# Side-chain replacements in a minibinder against a DUF3168 protein

The target was a DUF3168 domain-containing protein from Paracoccaceae.

Target sequence: MKAALTALLLSDPDLQAQVGTRVNWSTPPAHAGGFPYLGLTLVSAPVAYTLDGEAEVQRSTVQLDAWAVTAAETEALRWEVRSLLSGFRGVVEGVFFRGAFVIGARDLDGRGLGDLGPLFGVSVDMSIRWSVV

Starting binder sequence: SRLRNERIQERLERYGFIDIFEYMWDKGYIDVDEVELLMSAYLQVAGSKDAFEEIVELIKDKVDVEKFIDISEKALDEAEAEQ

Predicted starting complex, target first:
């Protein structure tokens, strides 16, 4: 699922114009290599089982952190992520995304993170239902 | 009524709030903005003994509450019948 979600995000020209390839898992903004930056964290990925073994359909919670050097750039990145992912249904790199839903968002404290001033961050939590095709 | 809402909540707790909300979206009973509103509201009140009623209070100015309650019961009836 992680590789497929990264591929989905990088497939969007408007997102790519903002972050290039700066979409990374489990990487803090201090190690981002540039801004705007999209950091991803798998918050919860319980494995669902039936009596016959692992269930085909999984639900994961992913935190997507948008970081930039201005608040306006951070908000633009957040809105592009929402525009791309909210209600998404489709197959990407052998993963069927059954639905992706924004379930929360919050401002992040970027004070002290930037060398020349604060970074501006927003965190978006997504509930993603998926299966391997 | 309060008793109706308590029974809906017990059924939602057993089946799963998020599962029923996604089912409602899958069936076209609600749109993506409505499912995201419901999921967000549930996360604010998860663990409350009155979670369903608190969700209704959070969304009442944004949706038709009677329709939402009716759809919730319909979705539960349908999902339980498939078990």
């Amino acid at each position: 699922m992680k590789a497929a979600l990264t591929a989905l995000l990088l497939s969007d020209p408007d997102l790519q114009a903002q972050v290039g390839t700066r979409v990374n898992w489990s990487t803090p903004p201090a190690h981002a290599g540039g801004f705007p930056y999209l950091g991803l964290t798998l918050v919860s990925a319980p494995v669902a089982y039936t009596l016959d073994g692992e269930a085909e359909v999984q639900r994961s919670t992913v935190q997507l952190d948008a970081w930039a050097v201005t608040a306006a750039e951070t908000e633009a990145l957040r809105w592009e992520v929402r525009s791309l992912l909210s209600g998404f249904r489709g197959v990407v790199e052998g993963v069927f995304f059954r639905g992706a839903f924004v379930i929360g968002a919050r401002d992040l404290d970027g004070r002290g993170l930037g060398d020349l001033g604060p970074l501006f961050g927003v965190s978006v939590d997504m509930s993603i239902r998926w299966s391997v095709v | 009524s309060r008793l109706r809402n308590e029974r809906i909540q017990e059924r939602l707790e057993r089946y799963g709030f998020i599962d029923i909300f996604e089912y409602m979206w899958d069936k076209g009973y609600i749109d993506v903005d409505e499912v995201e509103l419901l999921m967000s509201a549930y996360l604010q009140v998860a663990g409350s003994k009155d979670a369903f009623e608190e969700i209704v209070e959070l969304i009442k100015d944004k949706v038709d509450v009677e329709k939402f309650i009716d759809i919730s019961e319909k979705a539960l009836d349908e999902a339980e019948a498939e078990q």

All structures and binding outcomes described here were computed predictions, and none was measured experimentally.

1. The first trial put asparagine in place of Asp19, in the binder's second helix, and predicted affinity stayed about level. A salt bridge to the target's Arg59 became a hydrogen bond to the same residue, suggesting that a neutral polar partner was enough there. The starting design remained the template, the best design so far, on which the next trial was built.

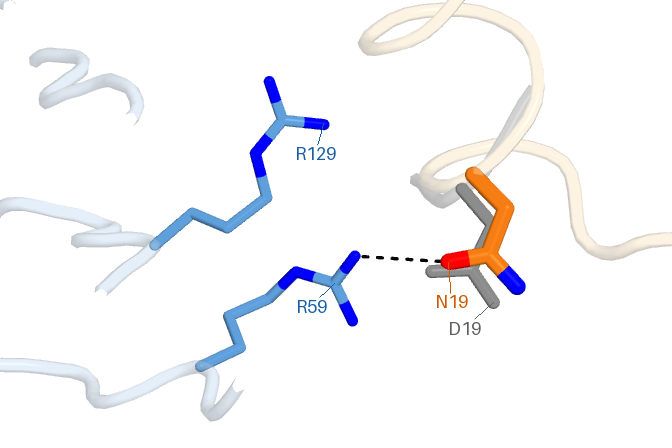
Asparagine in place of Asp19 near target Arg59 and Arg129, with the old side chain gray, the new one orange and the target's residues blue. Only one of the repeated predictions is pictured each time, with dashes for its possible hydrogen bonds; the text follows the consensus of the predictions, so the two can differ.

2. Glutamate in place of Trp25, in the second helix, was paired with glutamine in place of Asp33, in the third. Predicted affinity fell sharply. Trp25 had lain against the target's Gly87, Gly99 and Phe101, while Asp33 had formed a salt bridge with its Arg82. The variant could not be placed reliably on the target, so its contacts were unknown. Losing the ring, the charge pair or both could have been responsible, and neither replacement was kept.

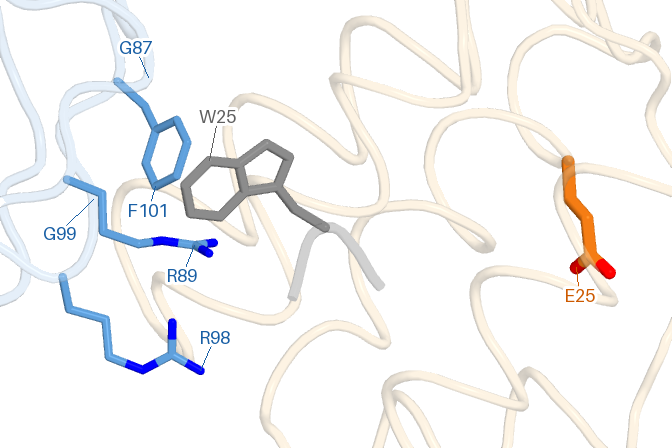
Glutamate in place of Trp25, overlaid on the template's pose, with target Gly87, Gly99 and Phe101.

3. With tryptophan in place of Ile18, in the second helix, predicted affinity rose. Isoleucine had rested against the target's Arg59 alone, whereas tryptophan kept that contact and also reached Ile103 and Ser127. The broader ring probably helped by covering more of the target's strands. This variant became the template.

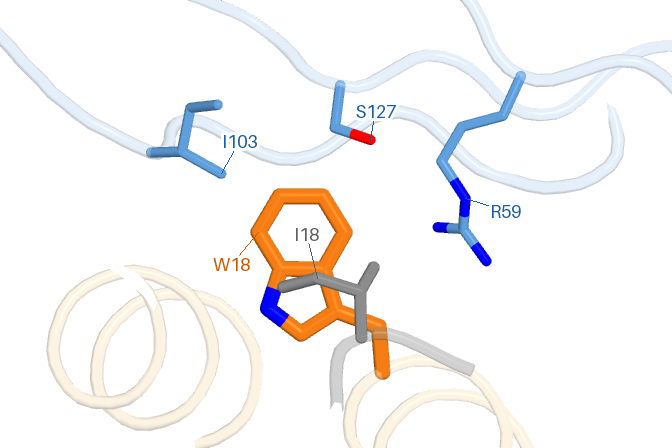
Tryptophan in place of Ile18, with target Arg59, Ile103 and Ser127.

4. The second helix next received aspartate in place of Glu22 and arginine in place of Trp25, and predicted affinity fell a long way. Glu22 had formed salt bridges with the target's Arg59 and Arg129, and Trp25 had covered its Gly87, Arg89, Gly99 and Phe101. No dependable arrangement emerged for the variant. A shorter acid may have reached its partners poorly, and the new arginine may have been repelled by Arg89. The template stood.

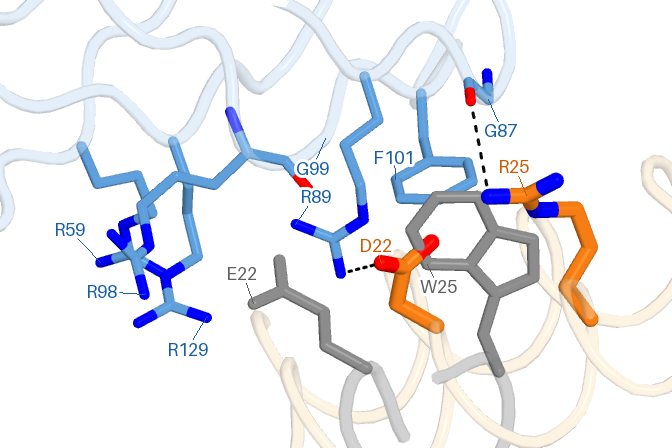
Arginine in place of Trp25 and aspartate in place of Glu22, with target Arg59, Arg89, Phe101 and Arg129.

5. Aspartate in place of Glu36 and isoleucine in place of Leu43, both in the third helix, brought a large fall in predicted affinity. Glu36 had made a salt bridge to the target's Arg82, hydrogen-bonded to Ser86 and the Val102 backbone, and leaned on Phe101 and Val102. Leu43 had touched the target's Ile103. Shortening the acid could have disrupted that network, but the new pose was uncertain and the branching of isoleucine may also have mattered. Both replacements were dropped.

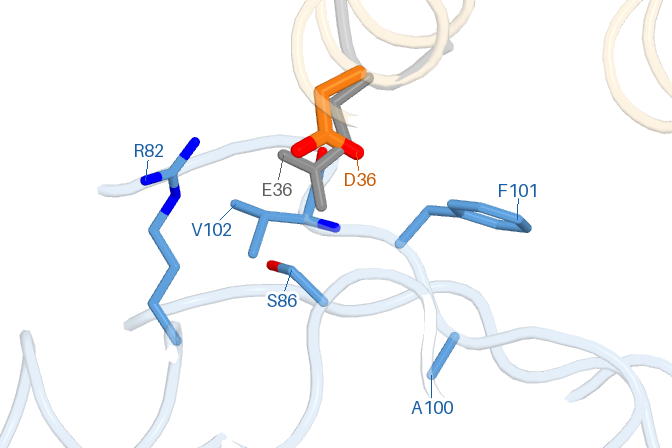
Aspartate in place of Glu36, overlaid on the template's pose, with target Arg82, Ser86, Phe101 and Val102.

6. Tyrosine went in place of Val32, in the third helix, and predicted affinity fell steeply. Valine had fitted against the target's Ser86, Gly87 and Phe101. With tyrosine the binder had no well-defined position, plausibly because the helix ran too close to the target there to admit a large ring. Valine stayed.

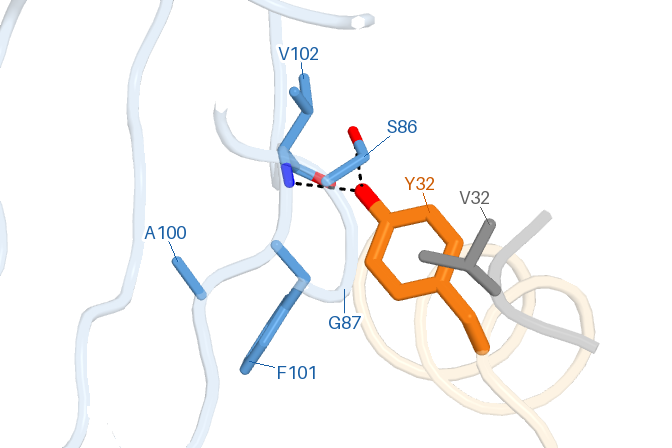
Tyrosine in place of Val32, with target Ser86, Gly87 and Phe101.

7. This trial combined arginine in place of Val35 with phenylalanine in place of Glu36. Predicted affinity fell far below the template's. Both third-helix residues had touched the target's Phe101, and the variant's contacts could not be established. Arginine brought a charge to a nonpolar contact, while phenylalanine could supply none of glutamate's polar bonds. Either might have explained the loss, and the pair was discarded.

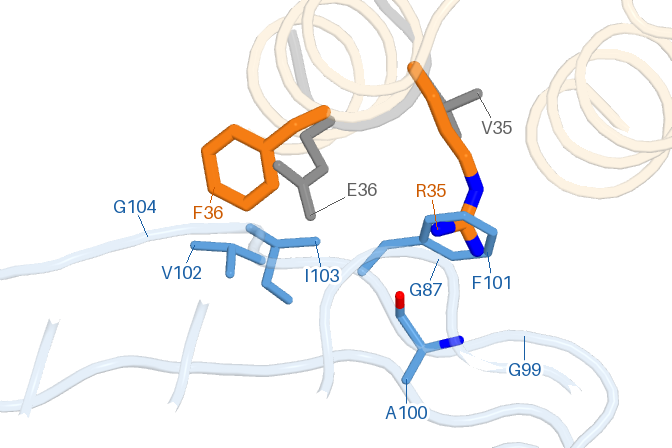
Phenylalanine in place of Glu36 and arginine in place of Val35, overlaid on the template's pose, with target Phe101, Val102 and Ile103.

8. With glutamine in place of Glu22 and methionine in place of Glu36, predicted affinity fell heavily. The replacements removed acids from both contacting helices, one paired with the target's Arg59 and Arg129 and the other with its Arg82. Lost charge complementarity was a reasonable explanation, though the modelled complex was too uncertain to inspect and the two effects could not be separated. The template was unchanged.

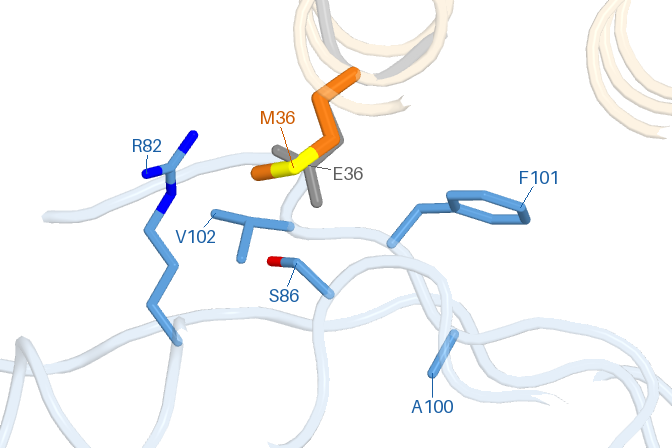
Methionine in place of Glu36, overlaid on the template's pose, with target Arg82, Ser86 and Val102.

9. Phenylalanine in place of Val35 produced a sharp fall in predicted affinity. Valine had sat against the target's Phe101, and the larger residue left no trustworthy bound arrangement. Since both side chains were nonpolar, size or shape was the likelier problem, and valine was retained.

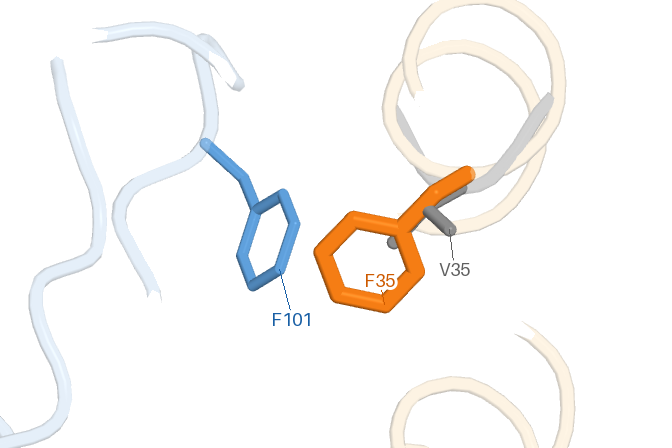
Phenylalanine in place of Val35, overlaid on the template's pose, with target Phe101.

10. Valine was tried in place of Trp25, and predicted affinity fell by a wide margin. The binder's position became uncertain, and the replacement was not kept. Having no side chains, the target's Gly87 and Gly99 probably offered a flat patch beside Phe101 that a broad ring could cover and a short, branched group could not. Being hydrophobic was apparently not enough.

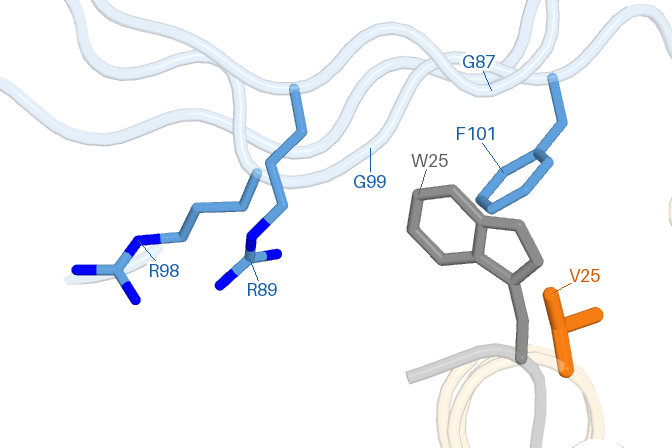
Valine in place of Trp25, with target Gly87, Arg89, Gly99 and Phe101.

11. Tryptophan went in place of Glu22, and predicted affinity rose. The position gave up its salt bridges to the target's Arg59 and Arg129, stayed in contact with Phe101 and Arg129, and gained a hydrogen bond to the backbone of Arg98. A large ring with its own hydrogen-bond donor may have been worth more than charge pairs competing with water. This design, with Trp18 and Trp22, became the template.

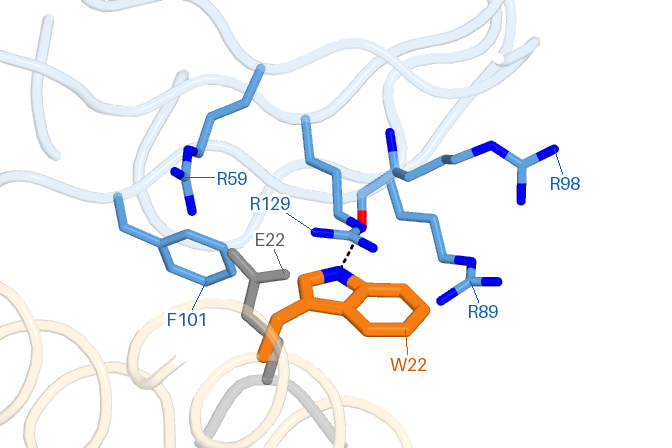
Tryptophan in place of Glu22, with target Arg59, Arg98, Phe101 and Arg129.

12. Alanine in place of Leu43 was combined with glutamate in place of Gln44, its neighbor in the third helix. Predicted affinity fell. Alanine only grazed the target's Ile103, where leucine had been in firm contact, and position 44 had no consistent target partner before or after. The binder's Ser40 gained a hydrogen bond to the backbone of target Val102. Reduced packing or the added charge could have been the cost, and the template was left as it was.

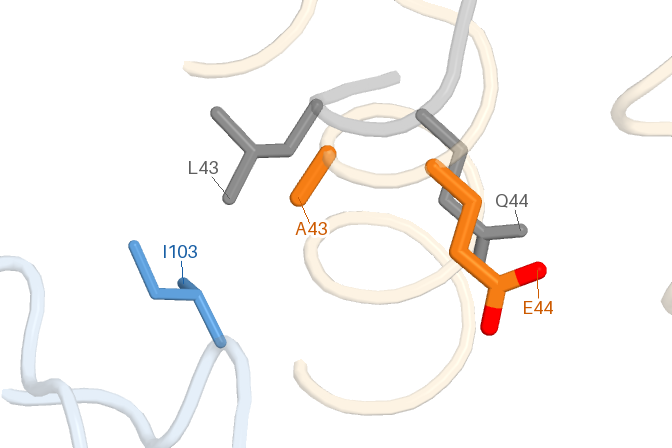
Alanine in place of Leu43 and glutamate in place of Gln44, with target Ile103.

13. Alanine in place of Leu43 was then combined with alanine in place of Leu38, also in the third helix. Predicted affinity rose greatly. Ala43 again only brushed the target's Ile103, and neither residue at position 38 made lasting contact with the target, so the contacts did not explain the gain. A change in how the binder's helices settled together was possible, but neither alanine was tested alone. The result did show that Leu43 was dispensable in this setting, and both replacements entered the template.

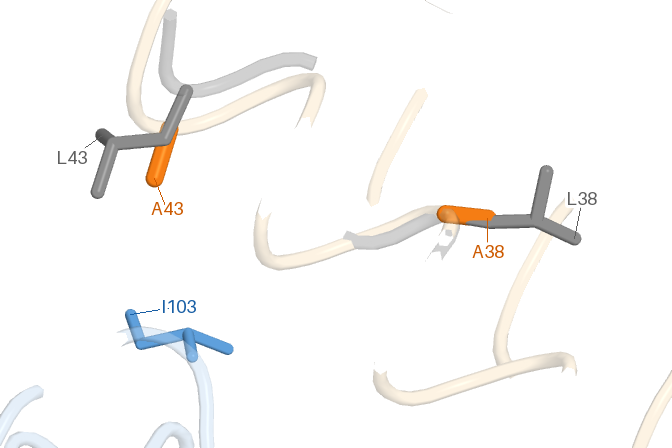
Alanines in place of Leu43 and Leu38, with target Ile103.

14. With aspartate in place of Trp25, predicted affinity fell severely. The ring had still covered the target's Gly87, Gly99 and Phe101, and without it no convincing complex was modelled. A small acid did not serve despite the arginines nearby, which again pointed to a need for broad aromatic contact. Trp25 was kept.

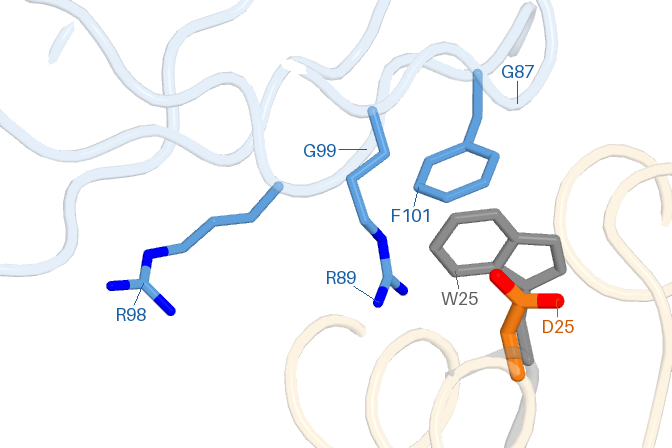
Aspartate in place of Trp25, overlaid on the template's pose, with target Gly87, Arg89, Gly99 and Phe101.

15. Leucine in place of Val32, together with arginine in place of Glu36, gave a steep fall in predicted affinity. Val32 had nestled against the target's Ser86 and Phe101, and Glu36 had kept its bonds to Arg82, Ser86 and Val102. The variant's binding geometry was unresolved. Repulsion from Arg82 and crowding by leucine were both plausible, and neither replacement was carried forward.

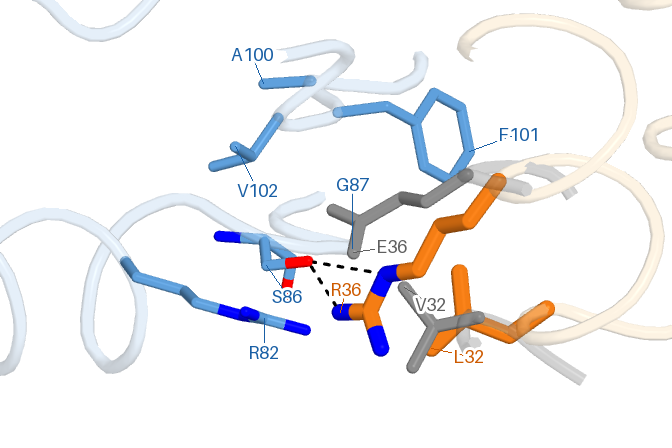
Arginine in place of Glu36 and leucine in place of Val32, with target Arg82, Ser86, Phe101 and Val102.

16. Glutamate was put back in place of Trp22, and predicted affinity fell sharply. The salt bridges to the target's Arg59 and Arg129 returned, the hydrogen bond to its Arg98 backbone disappeared, and the binder's Asp19 switched partners from Arg129 to Arg59. This single reversal supported the inference that the ring and its backbone bond outweighed the charge pairs. The template kept Trp22.

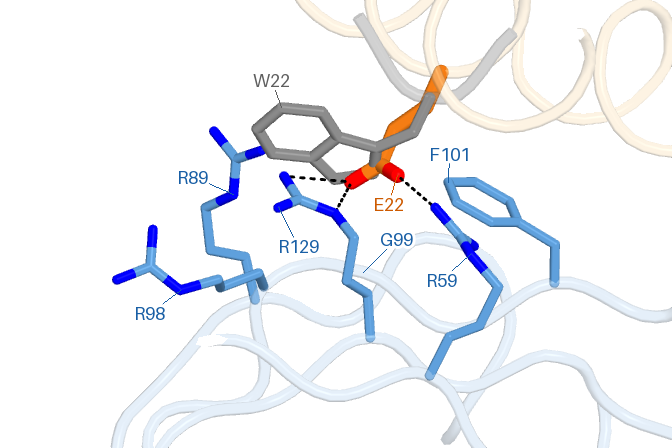
Glutamate in place of Trp22, with target Arg59, Arg98, Phe101 and Arg129.

The best design came from trial 13, with predicted affinity far above that of the start. It carried tryptophans in place of Ile18 and Glu22, and alanines in place of Leu38 and Leu43.

Final binder sequence: SRLRNERIQERLERYGFWDIFWYMWDKGYIDVDEVELAMSAYAQVAGSKDAFEEIVELIKDKVDVEKFIDISEKALDEAEAEQ

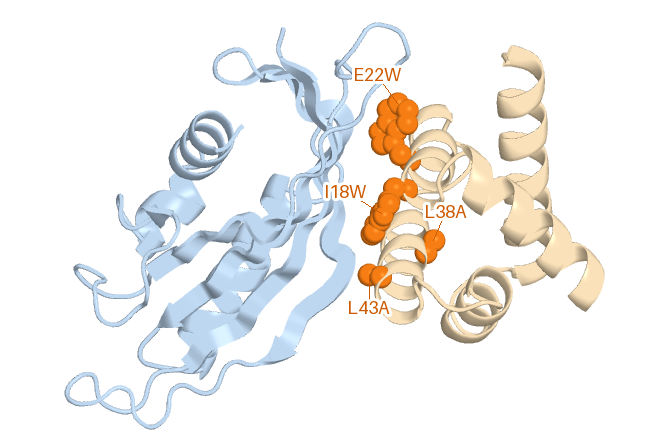
The whole final complex, with the target pale blue, the binder pale orange and the side chains that differ from the start as orange spheres.

The predictions favored a binder that surrounded the target's Phe101 with broad rings from one helix and compact nonpolar side chains from the other. On the binder's second helix, that meant Trp18 against Arg59 and Ile103, Trp22 against Phe101 and Arg129 with a hydrogen bond to the Arg98 backbone, and Trp25 over Gly87, Gly99 and Phe101. On the third, it meant valines at 32 and 35. The binder's Met39 also touched Phe101 and its Ser40 bonded to the Ile103 backbone, though neither was varied.

Around this center, the binder's Asp19 paired with Arg129, Asp26 with Arg89, and Asp33 and Glu36 with Arg82. Glutamate looked the best choice at 36, since every variant lacking it fared far worse, although each carried a second replacement. Not every salt bridge was needed, as asparagine was tolerated at 19 in the starting design and tryptophan beat glutamate at 22. The alanines at 38 and 43 were favored as a pair, for reasons the contacts left open. Above all, the predictions argued against small or charged residues at 25, bulky aromatics at 32 or 35, and giving up Trp22 to recover salt bridges.